Fitting a Nanobody to a Bacterial Phosphatase, One Replacement at a Time

The target is a protein tyrosine/serine phosphatase from Paenibacillus, and the binder is a nanobody, a single antibody domain that reaches its partner mainly through three loops, CDR1 to CDR3. Structures and outcomes alike are computed, not measured: the effects on binding are plausible, but they remain predictions. Numbering simply counts along each chain shown.

Target: MTHYAIDPVSRIIPYQGANNFRDMGGYETEDGRRVKYGLFFRSAELHGLTENDLLHLHTLGIRTVLDYRHEQEAALKPDPAIAGAVYECIPAFAADLPIAAAQSHTMEELLGGAQTGGFGPEMLAGFYAKLPFGNASYRRLMDLIQEPERLGLLHHCAAGKDRTGVGSALILLALGVPEETVMLDYLLTNEGLASFKAEILARIAPALDERALQGFQAIMAAKPEYLNAALDAIKERYGSYEAYFEQEYGLTAGRLDALRSYCLETI

Starting nanobody: QVQLVESGGGLVRTGGSLRLSCAASGSSSNMDLIKWYRQAPGLQREWIATIIGWWLVLYASSVEGRFTGSRENEETVYLYLNNLEPEDTAVYYCEVGPLKDEPDYWGQGTQVTVSS

Here is the predicted structure of the unmutated complex.
Amino acid sequence: MTHYAIDPVSRIIPYQGANNFRDMGGYETEDGRRVKYGLFFRSAELHGLTENDLLHLHTLGIRTVLDYRHEQEAALKPDPAIAGAVYECIPAFAADLPIAAAQSHTMEELLGGAQTGGFGPEMLAGFYAKLPFGNASYRRLMDLIQEPERLGLLHHCAAGKDRTGVGSALILLALGVPEETVMLDYLLTNEGLASFKAEILARIAPALDERALQGFQAIMAAKPEYLNAALDAIKERYGSYEAYFEQEYGLTAGRLDALRSYCLETI
Amino acid sequence: QVQLVESGGGLVRTGGSLRLSCAASGSSSNMDLIKWYRQAPGLQREWIATIIGWWLVLYASSVEGRFTGSRENEETVYLYLNNLEPEDTAVYYCEVGPLKDEPDYWGQGTQVTVSS
């Protein structure tokens, strides 16, 4: 009954088999309302959920799982069946296939760098800057949040940081949550991944030189410059989030009002 | 039981390229963490690269910029060796395992020989 006490600061539900799992509700909006609990959840990958975890997860009323992972990632670590939920997998990274080419050639060309196989913080920020545009995953996300019967929406990727972090920011921005608060939600991922990062480090640190270790730390962290790369790109291209939602997704002011009427509550 | 087979080694001239493979079979365990090592005659084993999941590859300074690691699918990873030098001559090994458990599964290695 109390196995899953939520840390009120980090908001993490401490599932044994999933990291970074939290309800996205409870944030205040600019107009003085609050995002309802039970509508939107975010997480790292779900493959490791135990039977006890799944019993608790069932109480959350999940009706849709949106998986941002590449098909091969999902095949390696498939999600468990979640009773009452429809599963959809739509890859959010444009350079998903083949992974080798994306890391060595596509990344280098996309970012204009001469790097020949290293994946670094600058390249990751470059990916964030591309994610909000022409993205089938986020187009589907914006459709799903407008369908009340599809909420309890759980969206995730591998770590719940990058692809899920941008998706989470888009949800909260559409609901009118202030950008400062959106950044705070993004940065909670550092707490949500602390144990996962420590486990990886225990396995790899003896071999790593200092440069490789610093690179790992930087890539595995949620940093303001990563999310800001996406948010700044939106503002540069569209001038405002309202114009972005309307032009990219057809989320007019009227549709945003309808979404907010359903998803927000008076404090 | 996990069985690992490295392949793709061979004899190549200086400046040449090879693609090494590490293939796992007979296991339902996820390959979350893949490490590449090499060992030249008379030297200690040297870490080359670590592949974490699908996206993150960490490289030793000695090979950064010349070697590229990648994952092909849930059972197979590659190491692309470019601009090879005689000092790269070694037996190359992969090691795989899940992030949380610690059994090291090693293959028998694949020989890379770089001639002048």
């Amino acid at each position: 009954m109390t196995h899953y006490a939520i840390d009120p600061v980090s908001r993490i539900i401490p599932y044994q088999g999933a990291n970074n799992f939290r309800d996205m509700g409870g944030y205040e909006t600019e107009d003085g309302r609050r995002v309802k609990y039970g509508l939107f959840f975010r997480s790292a990958e779900l493959h490791g959920l135990t039977e006890n975890d799944l019993l608790h997860l069932h109480t959350l009323g999940i009706r849709t799982v949106l998986d941002y992972r590449h098909e091969q990632e999902a095949a390696l670590k498939p999600d468990p069946a979640i009773a009452g939920a429809v599963y959809e997998c739509i890859p959010a990274f444009a350079a998903d296939l083949p992974i080798a080419a994306a890391q060595s050639h596509t990344m280098e060309e996309l970012l204009g760098g001469a790097q020949t196989g290293g994946f670094g913080p600058e390249m990751l920020a470059g990916f964030y800057a591309k994610l909000p545009f022409g993205n089938a995953s986020y187009r589907r996300l914006m459709d799903l949040i407008q369908e009340p019967e599809r909420l309890g929406l759980l969206h995730h990727c591998a770590a719940g940081k990058d692809r899920t972090g941008v998706g989470s920011a888009l949800i909260l921005l559409a609901l009118g949550v202030p950008e400062e608060t959106v950044m705070l939600d993004y940065l909670l991922t550092n707490e949500g991944l602390a144990s996962f990062k420590a486990e990886i480090l225990a396995r790899i640190a003896p071999a790593l030189d200092e440069r490789a270790l610093q690179g790992f730390q930087a890539i595995m962290a949620a940093k303001p410059e990563y999310l800001n790369a996406a948010l700044d790109a939106i503002k540069e291209r569209y001038g405002s989030y309202e114009a972005y939602f309307e032009q990219e997704y057809g989320l007019t002011a009227g549709r945003l009002d309808a979404l907010r009427s359903y998803c927000l509550e008076t404090i | 039981q996990v069985q690992l087979v490295e392949s793709g080694g061979g004899l190549v001239r200086t400046g040449g390229s090879l693609r090494l493979s590490c293939a796992a079979s007979g296991s339902s365990s996820n390959m979350d963490l893949i490490k590449w090592y090499r060992q030249a005659p008379g030297l200690q084993r040297e870490w080359i690269a670590t592949i974490i999941g699908w996206w993150l590859v960490l490289y030793a300074s000695s090979v950064e910029g010349r070697f590229t690691g990648s994952r092909e699918n849930e059972e197979t990873v590659y190491l692309y060796l470019n601009n090879l030098e005689p000092e790269d001559t070694a037996v190359y090994y992969c090691e795989v395992g899940p992030l949380k458990d610690e059994p090291d599964y090693w293959g028998q290695g694949t020989q890379v020989t770089v001639s002048s």

In the starting model, the nanobody sits against a largely helical face of the target. From CDR2, Trp54, Trp55, Leu56 and Leu58 spread over greasy and mixed ground that includes the target's Phe93, Ile99, Leu208 and Phe216. Asp32 in CDR1 pairs with the target's Lys77, while CDR3 runs beside the target's Glu199, Ile200 and Arg203. Each mutant below is compared with the incumbent, the best design so far, and a replacement is kept only if its mutant takes over that place.

What happens if the charge at the CDR1 contact is reversed, with Asp32Arg? The binder's Asp32 forms a salt bridge with the target's Lys77.

Prediction: the mutant comes out far behind, and the starting design remains the incumbent. The model finds no dependable placement for it. The likely reason is charge: arginine would put a second positive group where lysine already sits.

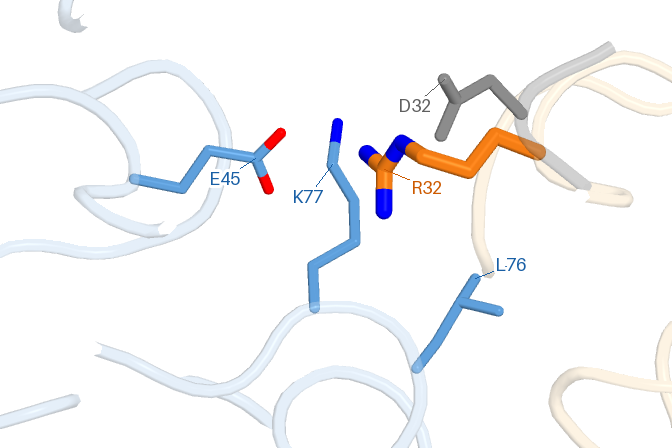
Asp32Arg laid onto the earlier design's pose, with the old side chain in gray, the new one in orange and the target's Glu45, Leu76 and Lys77 in blue. In every panel, a dashed line is a polar contact in that particular model; the text goes by what most predictions agree on, which may be fewer bonds.

Can the same charge do more on a longer side chain? Asp32Glu keeps the acid that pairs with the target's Lys77 and adds a little length.

Prediction: this mutant comes out ahead and becomes the incumbent, so Glu32 is carried forward. The salt bridge stays, and Glu32 also rests against Lys77, although the target's like-charged Glu45 is nearby. The extra reach probably helps it cover the lysine.

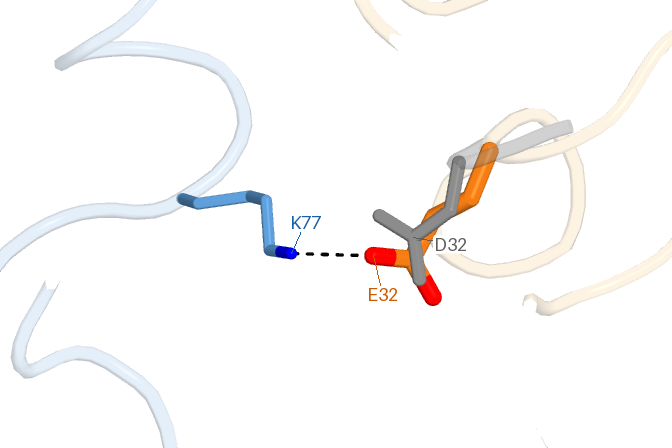
Asp32Glu beside the target's Lys77.

Would larger aromatic side chains fill the interface better? Leu58Trp/Leu99Phe changes two loops at once. In CDR2, Leu58 touches the target's Leu208 and Phe216; in CDR3, Leu99 touches Phe196 and Ile200, and its backbone hydrogen-bonds to Arg203.

Prediction: far behind, so both leucines stay. No reliable pose emerges. Excess bulk is a reasonable suspicion, but the pair cannot show which replacement is at fault.

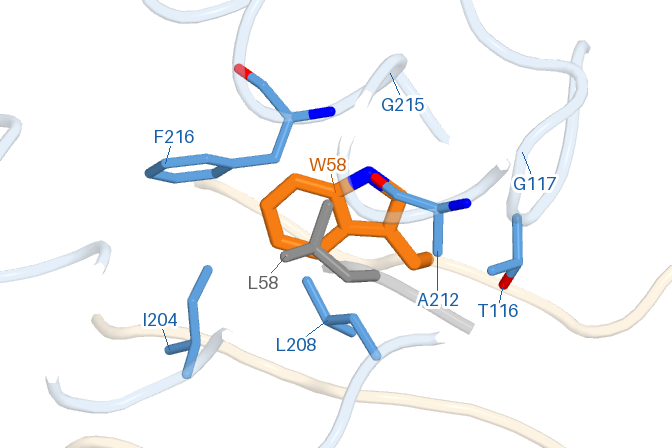
Leu58Trp near the target's Thr116, Gly117, Ile204, Leu208, Ala212, Gly215 and Phe216.

Does the exact shape of a small greasy residue matter in CDR3? Leu99Ile moves the branch point of the side chain that meets the target's Phe196 and Ile200.

Prediction: the mutant comes out level with the incumbent, and Leu99 stays for now. Isoleucine keeps both contacts and the backbone hydrogen bond to Arg203. The two residues are similar in size and greasiness, which probably explains the tie.

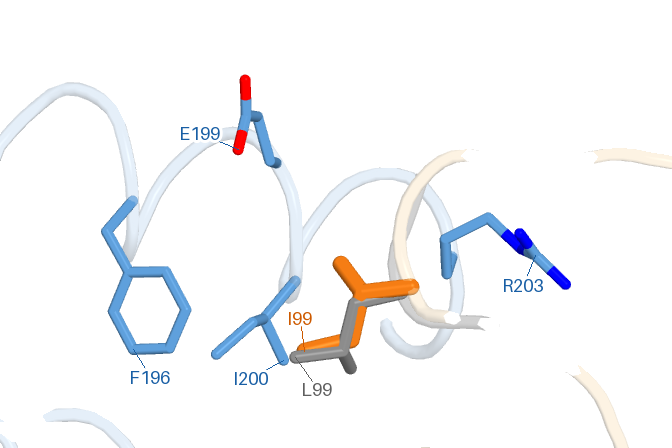
Leu99Ile near the target's Phe196, Glu199, Ile200 and Arg203.

How much does the Leu58 side chain contribute? Leu58Gly strips it away, along with its contacts to the target's Leu208 and Phe216.

Prediction: the mutant falls far behind, and Leu58 stays. The model no longer settles on a trustworthy pose. Glycine offers no greasy side chain to cover those residues, the likeliest cause of the loss.

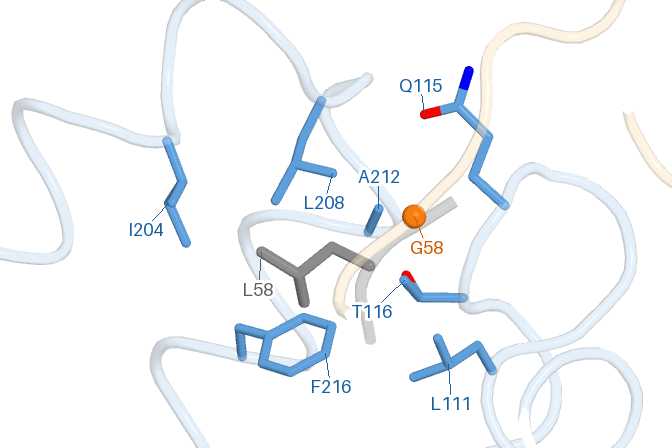
Leu58Gly near the target's Leu111, Gln115, Thr116, Ile204, Leu208, Ala212 and Phe216.

Could an acid help where CDR3 runs past an arginine? Pro98Glu/Leu99Ile alters two neighbors. Pro98 hydrogen-bonds to the target's Arg203 through its backbone; Leu99 does the same and also touches Phe196 and Ile200.

Prediction: the double mutant comes out ahead, and both replacements are carried forward. Both backbone hydrogen bonds survive, and Ile99 adds a contact with Glu199. Since Leu99Ile alone only drew level, Pro98Glu seems to matter, alone or through the pairing. A negative charge near Arg203 may be favorable, though no salt bridge appears between them.

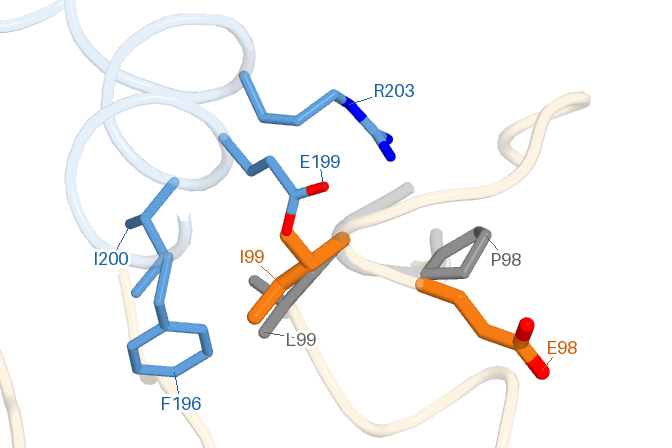
Pro98Glu/Leu99Ile near the target's Phe196, Glu199, Ile200 and Arg203.

Is position 32 still sensitive to charge in the improved design? Glu32Arg replaces the acid that now both pairs with the target's Lys77 and rests against it.

Prediction: far behind, and Glu32 stays. Again there is no confident placement. Repulsion from Lys77 is the probable problem, and the target's nearby Glu45 evidently does not make up for it.

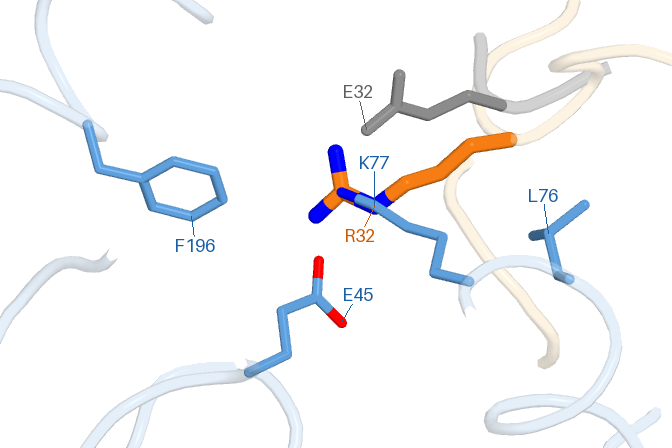
Glu32Arg laid onto the earlier design's pose, near the target's Glu45, Leu76, Lys77 and Phe196.

Can a residue away from the main contacts still count? Pro103Arg changes a CDR3 position with no steady contact to the target.

Prediction: the mutant comes out ahead, and Arg103 is carried forward. Yet the new side chain only grazes the target's Arg203. Elsewhere Trp55 gains Ile200, while Ile99 loses Phe196 and Glu32 no longer rests against Lys77. These contacts do not explain the gain.

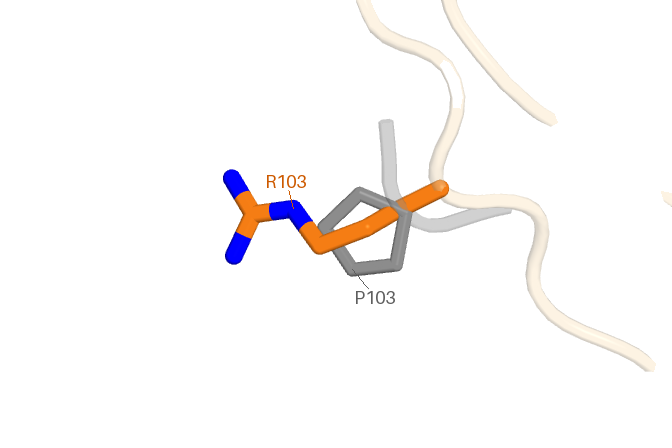
Pro103Arg, with no target residue close enough to be drawn.

Would a longer, more flexible side chain suit position 99? Ile99Met replaces a residue that touches the target's Glu199 and Ile200.

Prediction: the mutant comes out behind, and Ile99 stays. Methionine keeps Ile200 but loses Glu199, and Trp55 lets go of Phe196 and Ile200. An unbranched, floppier side chain probably fills this spot less steadily.

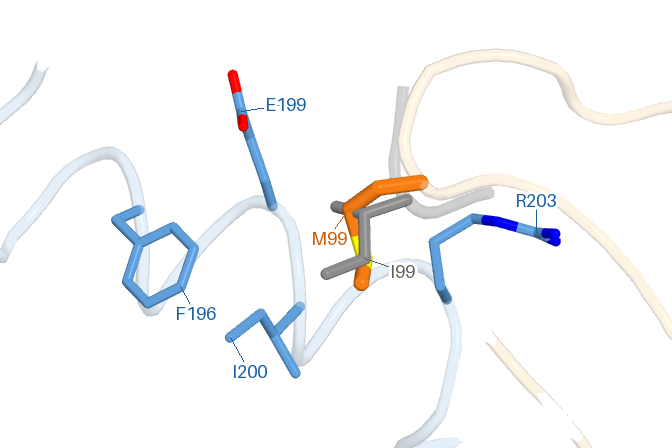
Ile99Met near the target's Phe196, Glu199, Ile200 and Arg203.

Does CDR2 accept the same leucine-to-isoleucine swap? Leu56Ile alters a side chain that touches the target's Phe216 and Ile219.

Prediction: level with the incumbent, so Leu56 stays for now. Ile56 keeps Ile219 but gives up Phe216, which the binder's Ile52 picks up. Trp55 loses its contacts with Phe196, Ile200 and Met220. Similar greasiness may account for the even result.

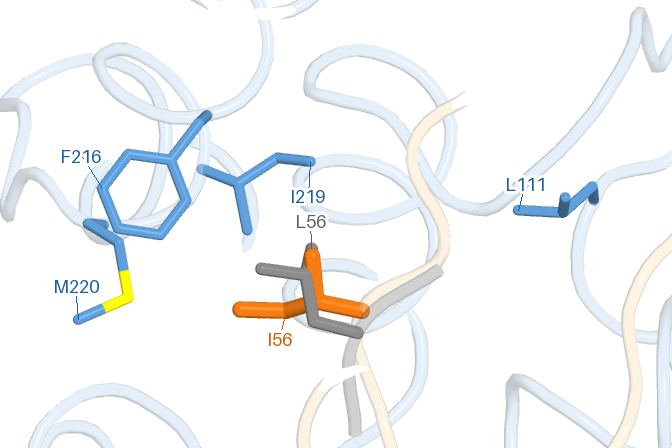
Leu56Ile near the target's Leu111, Phe216, Ile219 and Met220.

What if a lysine near the target's arginine becomes a broad aromatic? Lys35Trp/Leu56Ile/Glu102Pro makes three changes. In CDR1, the Lys35 side chain hydrogen-bonds to the backbone of Arg203 and touches Ile204. Leu56 touches Phe216 and Ile219, and Glu102, in CDR3, only brushes Arg203.

Prediction: the triple mutant comes out ahead, and all three replacements are carried forward. The pose shifts. Trp35 now lies against Arg203 and Ile204, Pro102 makes no steady contact, and Trp55 gains His70 and a hydrogen bond to Glu73. Leu56Ile alone drew level, so the gain probably needs one or both of the others. Removing a positive charge near Arg203 may help, but nothing here isolates it.

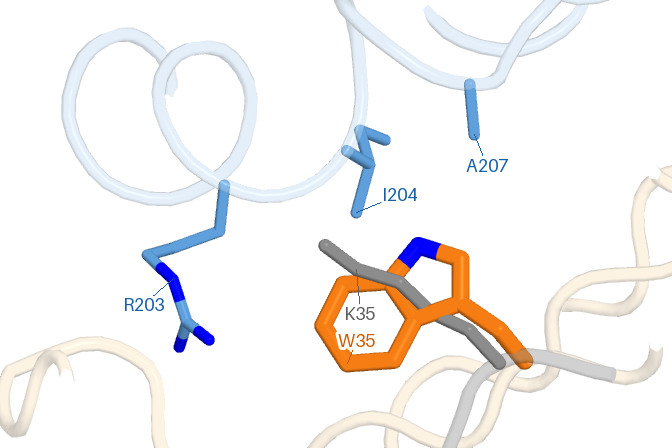
Lys35Trp near the target's Arg203, Ile204 and Ala207.

Can position 99 take an acid, as position 98 did? Ile99Glu replaces a side chain touching the target's Phe196, Glu199 and Ile200.

Prediction: far behind, and Ile99 stays. The model gives no convincing pose. A negative charge probably sits badly between greasy residues and the acidic Glu199.

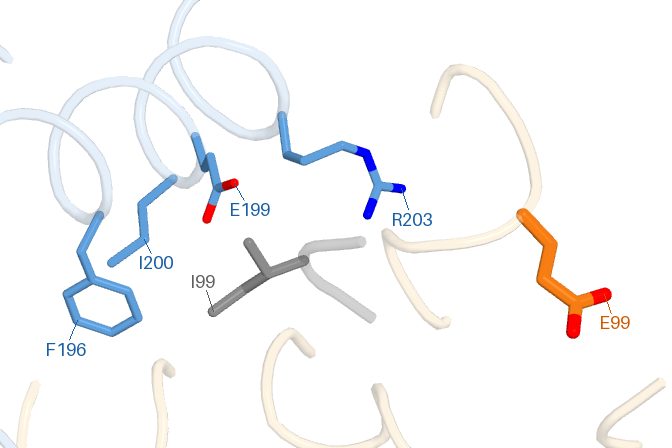
Ile99Glu laid onto the earlier design's pose, near the target's Phe196, Glu199, Ile200 and Arg203.

Is there room for more polarity in the loops? Ile56Glu/Tyr59Phe/Gly97Ser combines two CDR2 changes with one in CDR3. Ile56 touches the target's Ile219, Tyr59 grazes Gln115 and Ala212, and Gly97 grazes Arg203.

Prediction: the triple mutant lands far behind, and none of it is kept. No pose is dependable. Placing a charge against greasy Ile219 is a plausible cause, but the three effects cannot be separated.

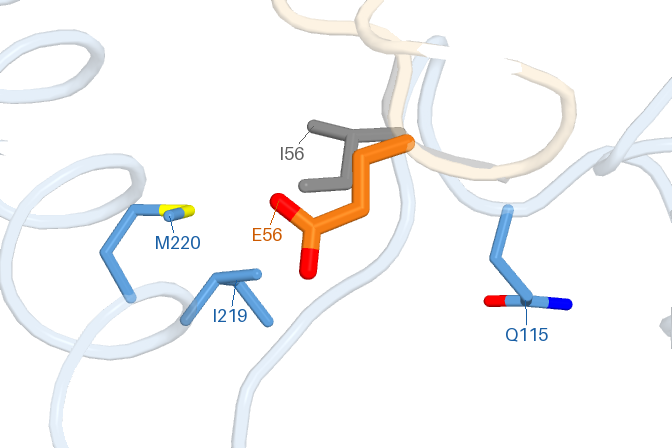
Ile56Glu near the target's Gln115, Ile219 and Met220.

Does it matter which positive residue faces the target's Glu199? Lys100Arg, in CDR3, exchanges one salt-bridging side chain for another.

Prediction: the two come out level, and Lys100 stays. Arg100 forms the same salt bridge, so the shared positive charge probably matters more than the exact side chain.

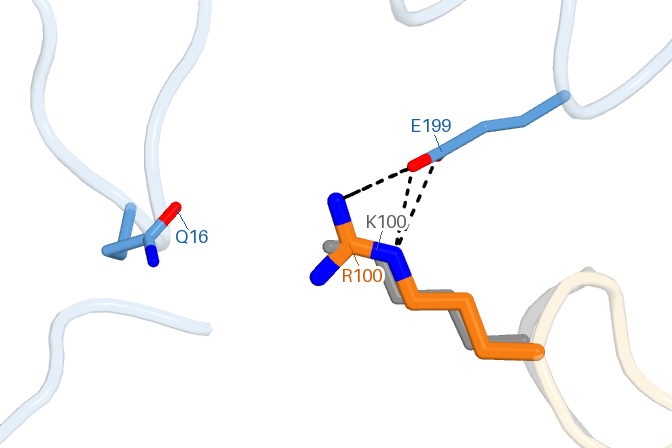
Lys100Arg near the target's Gln16 and Glu199.

The overall best is therefore the mutant that brought in Lys35Trp/Leu56Ile/Glu102Pro, on top of Asp32Glu, Pro98Glu/Leu99Ile and Pro103Arg. It comes out far ahead of the starting design in the prediction, with a confidently modelled interface.

Final nanobody: QVQLVESGGGLVRTGGSLRLSCAASGSSSNMELIWWYRQAPGLQREWIATIIGWWIVLYASSVEGRFTGSRENEETVYLYLNNLEPEDTAVYYCEVGEIKDPRDYWGQGTQVTVSS

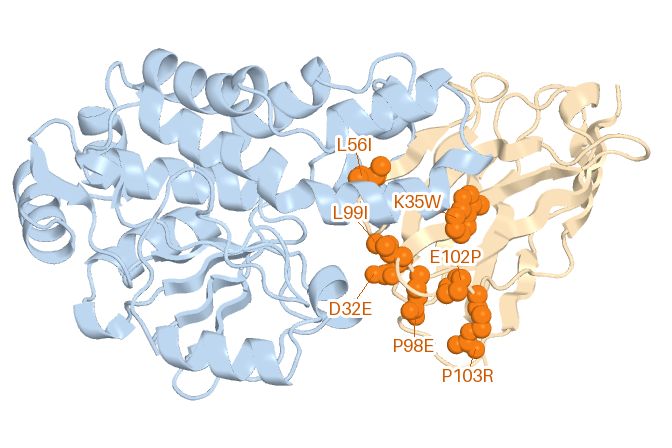
The whole final complex, with the target in pale blue, the binder in pale orange and the side chains that differ from the start as orange spheres.

What does this target want from a binder? The predictions favor an acid at position 32 to meet the target's Lys77, with glutamate ahead of aspartate and arginine strongly disfavored. Position 58 needs a greasy side chain over Leu208 and Phe216: glycine fails, and tryptophan is doubtful, having been tried only alongside another change. Position 99 suits a compact, branched greasy residue, with leucine and isoleucine about equal, methionine weaker and glutamate poor. Position 56 accepts leucine or isoleucine against Ile219, while a charge there looks risky.

Around the target's Arg203, the final model combines Trp35, backbone hydrogen bonds from CDR3 and a salt bridge from Asp104. Glu98 and Trp35 arrived in favorable combinations, so their separate contributions remain unsettled. Position 100 wants a positive charge for Glu199, and either lysine or arginine serves. Arg103 is favored too, for reasons the contacts do not reveal. Above all, the predictions advise against placing like charges together or stripping greasy side chains from greasy ground.